# Reading the interface of a minibinder against RimM

The starting design is a 66-residue minibinder that sets three strands, an opening loop and its third helix against ribosome maturation factor RimM from an Acidobacteriota bacterium. Every structure and every effect on binding described here is predicted by computer, not measured.

Target sequence: MSAAPAADELVVLARITKPRGNKGEVAAQDLCEDLERFAEGTVVSLRRPDGSVEPATIEWAWDHQGRLVIKFEGVASIGDAERLRGSEICIPYGDLGPAPEGEHYYVDLIGCEVLEEGTGRELGKVEAIQEPGGSLLLEIRRDGKELLVPYVPEICVAVDVAAKRITARLPEGLEDLNE

Starting binder: GLEPEFIITFENEEKAEKFLKNLPLYLIKKILKLKIRERNGKINILIKAKVESPEEFYEKLRKVKR

A model of the two together, with the target as the first chain:
């Protein structure tokens, strides 16, 4: 069952990759493309790799080409920052708000049926999103088979999260290359 | 140089305007783009700048009178 998350379910905004500097700063992969979510004073949930969750308050952040640098209140040394490696920066789904015009949150793409443009052929249901090297790929599954579909306007030509449908224009041979 | 984007948050429009009026020229000349957004009752100023050290530039921005 691919329903939208409950309002209290955590949604990942960024993933901490490593310490950055010697005063507690961290580098993070930006997964939400909305710098205002990291504004001074914002309280977020840090979810550790072991699943434990603790609150944290953002002191400041800046972005360079999708790489965030973030300072949290109370995280003041490289040792403190090292303990955050691998943590996910999250907020509750209910705090997410509407997606920007013309965009969709990744969490809302999960569960969409992917149909081939023109034919209406069912290609599968989105079960996950992969981001190897910064490119977004929809992981869709049908009859036990996995197909990776690039999430770009040239291929995902229509996205209707309310109807749980994505229309895809597959380049010739794309299905064969995914094997 | 790097071209980082910074966010600075203000309680209200008055404080944001004071910050903008007090920006010294040596910081202004490094700014490539400035955007002002109102979100959740606060004012965010997003500044994209061309700098060698994002940390140094941000520290200087923080010191601007608000």
């Amino acid at each position: 069952m691919s329903a939208a998350p409950a309002a209290d379910e955590l949604v990942v905004l960024a993933r901490i990759t490593k310490p950055r500097g010697n005063k507690g700063e961290v580098a993070a992969q930006d997964l939400c493309e909305d710098l205002e979510r990291f504004a001074e004073g914002t309280v977020v949930s840090l979810r550790r790799p072991d699943g434990s969750v603790e609150p944290a308050t953002i002191e400041w952040a800046w972005d360079h080409q999708g790489r965030l640098v973030i300072k949290f209140e109370g995280v003041a040394s490289i040792g403190d920052a090292e303990r955050l490696r691998g943590s996910e920066i999250c907020i509750p789904y209910g705090d997410l708000g509407p997606a920007p015009e013309g965009e969709h949150y990744y969490v809302d793409l999960i569960g969409c049926e992917v149909l081939e443009e023109g034919t209406g052929r069912e290609l599968g249901k989105v079960e996950a999103i992969q981001e190897p090297g910064g490119s977004l790929l929809l992981e869709i599954r049908r009859d036990g088979k996995e197909l990776l579909v690039p999430y770009v306007p040239e291929i995902c030509v229509a996205v209707d999260v309310a109807a749980k449908r994505i229309t895809a224009r597959l380049p010739e041979g794309l299905e064969d290359l995914n094997e | 140089g790097l071209e980082p984007e910074f966010i600075i948050t203000f309680e209200n429009e008055e404080k944001a305007e004071k910050f903008l009026k007090n920006l010294p020229l040596y910081l202004i000349k490094k700014i490539l783009k400035l955007k002002i957004r109102e979100r959740n009752g606060k004012i965010n100023i997003l500044i994209k700048a061309k700098v060698e050290s994002p940390e140094e530039f941000y520290e200087k921005l923080r010191k601007v009178k608000r």

On the binder's first strand, Glu5 makes a backbone-to-backbone hydrogen bond with target Asp63. Binder Ile7 and Leu46 rest against a target helix at Leu35 and Glu36, while binder Arg37, Arg39 and Asn44 also gather around that glutamate.

A target strand supplies an aromatic surface. Its Trp62 meets binder Pro4, Phe6 and Pro54, its Trp60 meets binder Tyr58, and its His64 meets binder Leu2. Binder Glu55 forms a salt bridge with Arg20 in a target loop. All changes below are in the binder.

## The binder's strands

Q: What does p.Glu5His, in the first strand, do to the starting design?

A: The trial ranks about the same, so the start remains the current lead. Histidine gives up the glutamate's contact with target Leu35 but keeps the hydrogen bond to target Asp63. That bond joins backbone atoms, so it does not require a particular side chain.

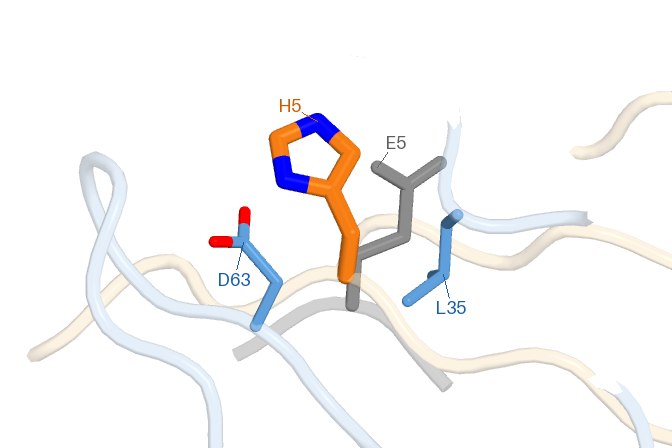
The p.Glu5His change beside target Leu35 and Asp63, with the old side chain gray, the new one orange and target residues blue. Throughout, dashed lines are the polar contacts of just the one model drawn; the discussion ignores those that don't recur across predictions.

Q: How does the pair p.Glu5His + p.Ile7Tyr fare?

A: It underperforms in silico and is dropped. Binder Ile7 lies against target Leu35, Glu36 and Ala39 in the lead, but the variant cannot be placed reliably, so its contacts are unknown. Since His5 alone makes little difference, suspicion falls on the tyrosine, whose ring may be too bulky here.

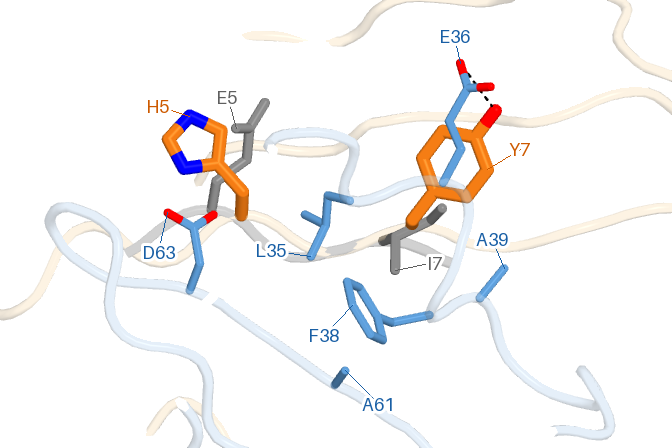
The p.Glu5His + p.Ile7Tyr pair with target Leu35, Glu36, Phe38, Ala39, Ala61 and Asp63.

Q: What about p.Phe6Glu, between those two positions?

A: This change is expected to hurt. Binder Phe6 normally leans on target Trp62, and with glutamate no dependable arrangement of the complex emerges. A charged group is costly to shield from water and is probably a poor substitute for a nonpolar ring beside tryptophan.

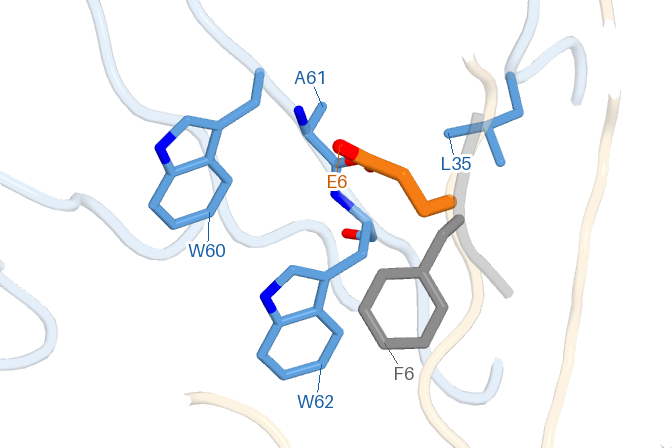
The p.Phe6Glu variant laid onto the earlier design's pose, with target Leu35, Trp60, Ala61 and Trp62.

Q: On the third strand, what follows from p.Asn44Val?

A: The variant ranks worse than the current lead. Binder Asn44 touches target Glu36 and hydrogen-bonds to it, and a valine side chain cannot make that bond. Its loss is a plausible cause, although the variant's placement is too uncertain to confirm this.

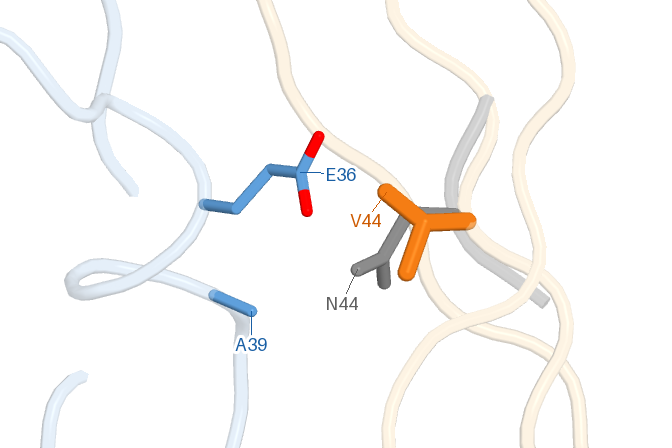
The p.Asn44Val change near target Glu36 and Ala39.

Q: Back on the first strand, how does p.Glu5Tyr compare?

A: It comes out roughly level and is not adopted. Like histidine, tyrosine keeps the backbone bond to target Asp63 and loses the contact with target Leu35, suggesting that this contact matters little by itself.

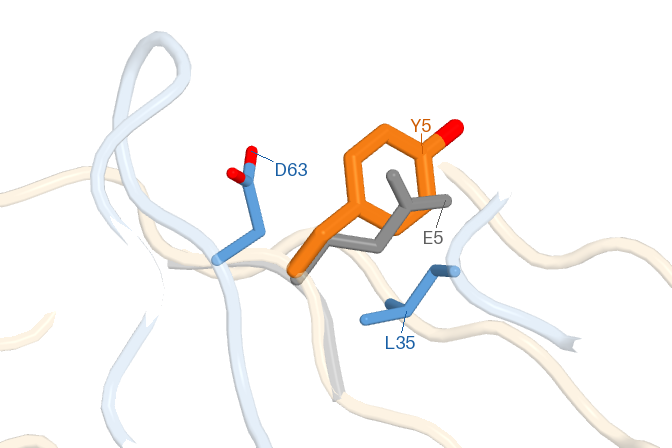
The p.Glu5Tyr change with target Leu35 and Asp63.

Q: What happens with p.Ile7Thr?

A: The design is predicted to bind worse. Threonine branches like isoleucine but is smaller and more polar, so it may cover target Leu35, Glu36 and Ala39 less well. No trustworthy docked position is available to show this. Together with the tyrosine trial, the result suggests that binder position 7 prefers a medium-sized nonpolar side chain.

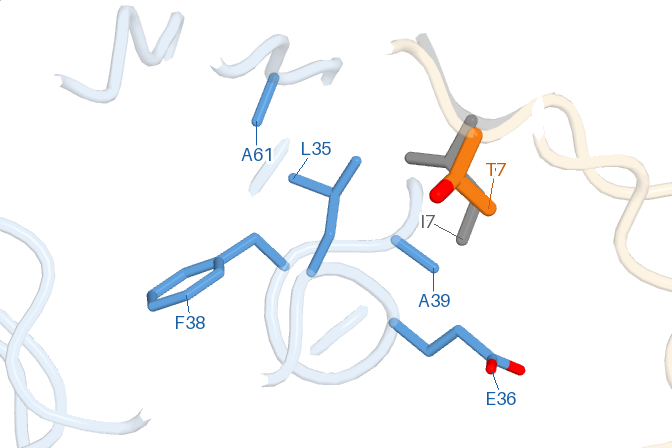
The p.Ile7Thr change among target Leu35, Glu36, Phe38, Ala39 and Ala61.

Q: Where does p.Glu5Val land?

A: The ranking is essentially unchanged, and the starting design stays the current lead. Valine, a residue well suited to strands, preserves both the contact with target Leu35 and the backbone bond to target Asp63. Binder Leu46 loses touch with that leucine, at no evident net cost.

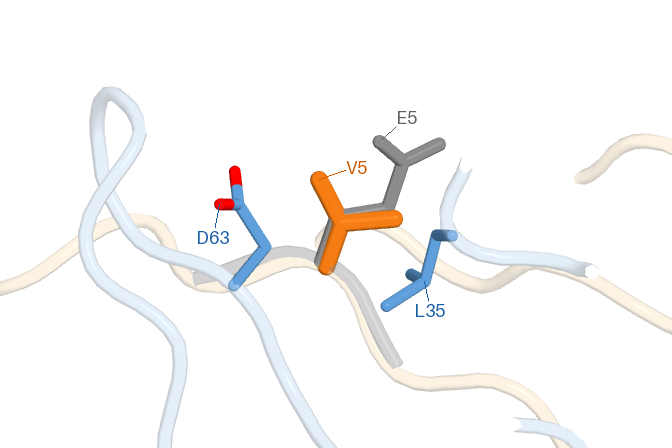
The p.Glu5Val change alongside target Leu35 and Asp63.

## Around the target's tryptophans

Q: In the third helix, what is the effect of p.Glu55Asp?

A: It outperforms the start in silico and becomes the current lead. Aspartate keeps the salt bridge to target Arg20 with a side chain one carbon shorter. Elsewhere, binder Tyr58 gains contact with target Trp62 and a hydrogen bond to the backbone of target Ala61, while binder Arg62 settles against target Trp60. The shorter bridge may let the helix sit more snugly.

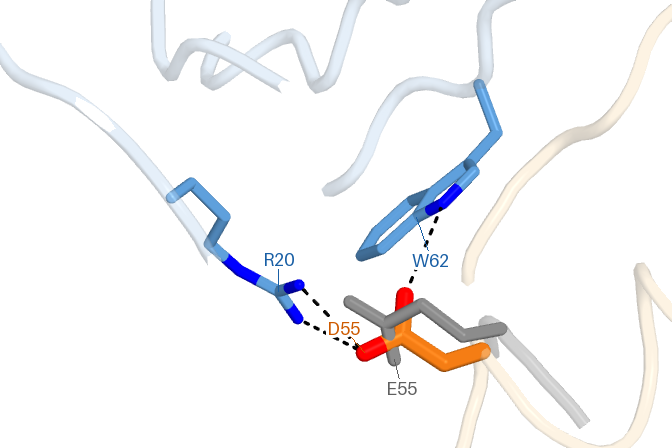
The p.Glu55Asp change with target Arg20 and Trp62.

Q: One helical turn along, what does p.Tyr58Phe do?

A: This change is expected to help, and it joins Asp55 in the current lead. Removing the hydroxyl removes the hydrogen bond and the contact with target Ala61, yet the ring stays against target Trp60 and Trp62. Perhaps the bond does not repay the cost of taking the hydroxyl out of water. A hydrogen bond in a model is not automatically a net gain.

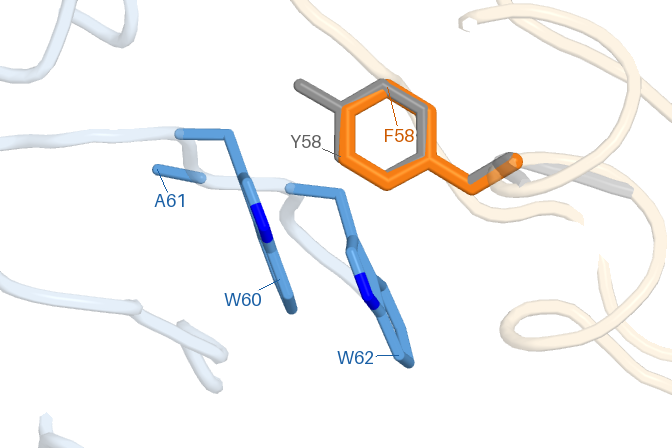
The p.Tyr58Phe change with target Trp60, Ala61 and Trp62, the old binder laid onto the new pose.

Q: How does the design respond to p.Phe6Val in the first strand?

A: It ranks far worse, so Phe6 stays. Valine still reaches target Trp62, but binder Phe58 loses that tryptophan and binder Arg62 loses target Trp60. The large ring at position 6 seems to support the surrounding cluster. With both glutamate and valine falling short, the site appears to need size as well as nonpolar character.

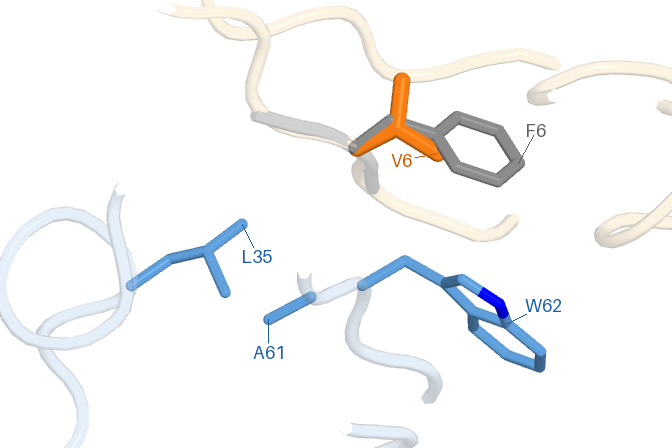
The p.Phe6Val change near target Leu35, Ala61 and Trp62.

## The opening loop and the binder's periphery

Q: What comes of p.Leu2Ile + p.Glu5Gln, in the opening loop and first strand?

A: The pair is predicted to bind better, and both changes are carried forward. Binder Ile2 meets target His64 as leucine does, and binder Gln5 keeps the contact with target Leu35 and the backbone bond to target Asp63. Binder Phe58 also picks up target Ala61. A different fit at the histidine, or one less negative charge near an acidic surface, could contribute. Neither change is tried alone, so neither can take the credit.

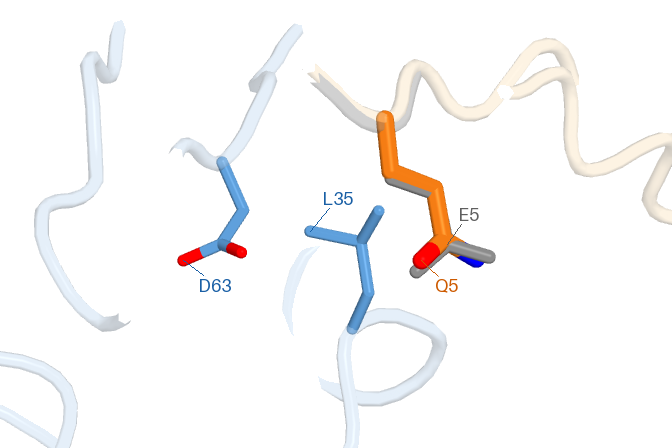
The p.Glu5Gln change with target Leu35 and Asp63.

Q: In the second helix, how does the charge reversal p.Lys29Glu turn out?

A: It ranks better and enters the current lead. Neither lysine nor glutamate makes a lasting contact with the target here, so the contacts do not explain the gain. An effect on the binder's own fold is possible but unproven.

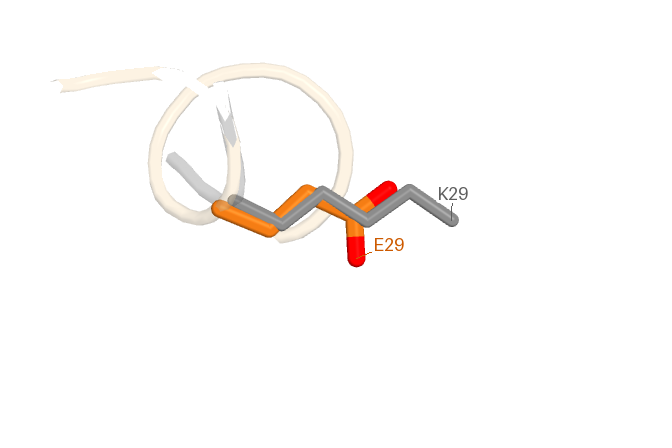
The p.Lys29Glu change, with no target residue close enough to be drawn.

Q: Returning to the loop, what does p.Ile2Asn bring?

A: The variant underperforms in silico, and Ile2 is retained. Isoleucine rests against target His64, whereas asparagine only grazes it. Leucine and isoleucine both maintain this contact, which suggests that a nonpolar side chain suits the histidine ring better than a small amide does.

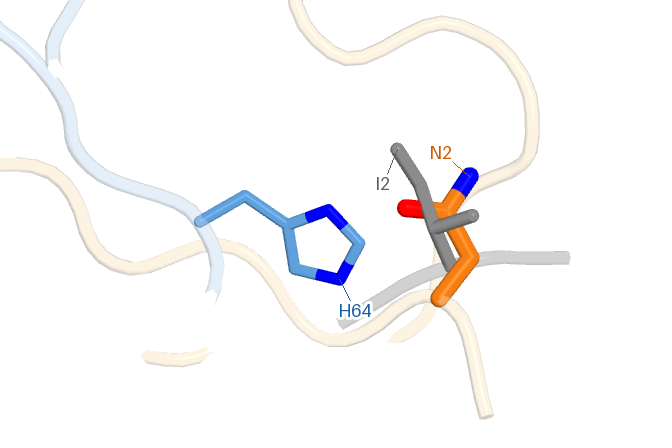
The p.Ile2Asn change beside target His64.

## The near end of the third helix

Q: What is the result of p.Pro54Met?

A: Predicted binding is far worse, and the change is discarded. Methionine still touches target Trp62, but binder Gln5 and Leu46 both lose target Leu35, and binder Ile7 loses target Ala39. Binder Asp55 also ends up near the like-charged target Glu25. Such widespread effects suggest that replacing compact, rigid proline with a long side chain shifts how the whole binder sits.

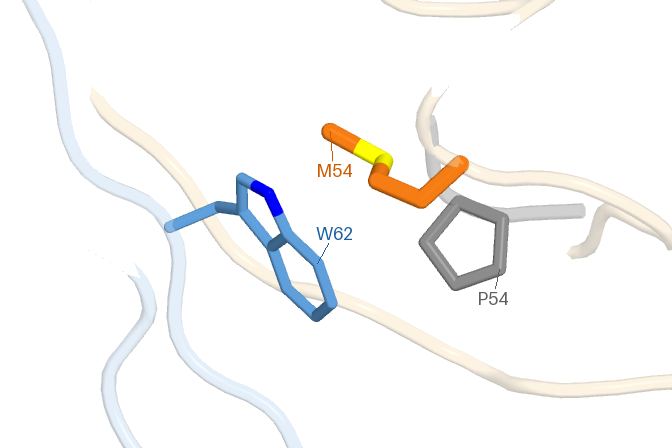
The p.Pro54Met change with target Trp62.

Q: Next door, how does p.Asp55Asn perform?

A: It ranks worse than the current lead, which keeps Asp55. Asparagine is similar in size but neutral, and it trades the salt bridge with target Arg20 for a hydrogen bond to target Trp62. Read alongside the glutamate result, this implies that both charge and short reach matter here.

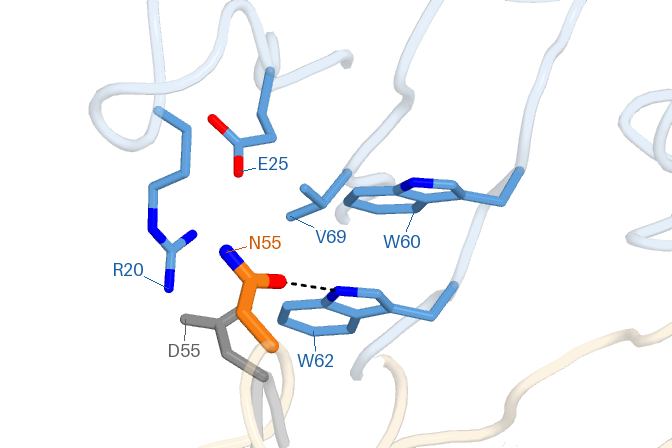
The p.Asp55Asn change among target Arg20, Glu25, Trp60, Trp62 and Val69.

## The interface as a whole

The best design overall carries p.Leu2Ile + p.Glu5Gln + p.Lys29Glu + p.Glu55Asp + p.Tyr58Phe. It ranks far better than the start, and its interface is predicted with confidence.

Final binder: GIEPQFIITFENEEKAEKFLKNLPLYLIEKILKLKIRERNGKINILIKAKVESPDEFFEKLRKVKR

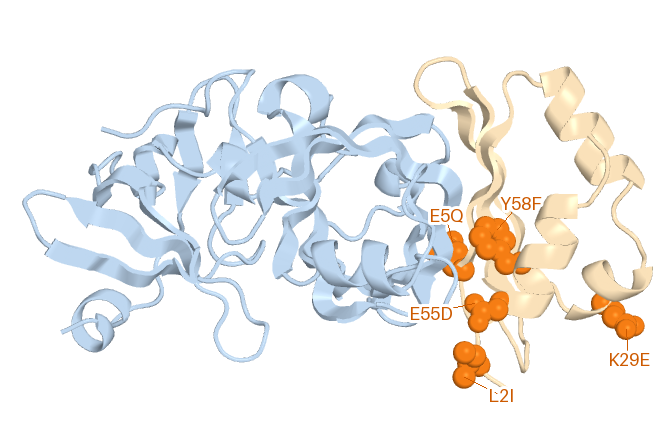
The whole final complex, with the target pale blue, the binder pale orange and side chains that differ from the start as orange spheres.

Along the target's Trp60, Trp62 and His64, the predictions favor closely fitted nonpolar side chains: phenylalanine at binder positions 6 and 58, compact proline at 54, and an aliphatic residue such as isoleucine at 2. For target Arg20, they favor a short acid at binder position 55.

Against the target helix, they favor isoleucine at binder position 7 and a hydrogen-bonding side chain such as asparagine at 44. Binder Arg37 and Arg39 form salt bridges with target Glu36 in the final model, and binder Leu46 covers target Leu35, though no trial tests these residues. Binder position 5 bonds through its backbone and tolerates varied side chains, while glutamate at 29 is preferred for reasons the contacts leave open.

The predictions argue against shrinking or charging binder position 6, making 7 polar or probably much bulkier, removing the hydrogen bond at 44, placing a long side chain at 54, neutralizing 55, or putting a small polar residue at 2.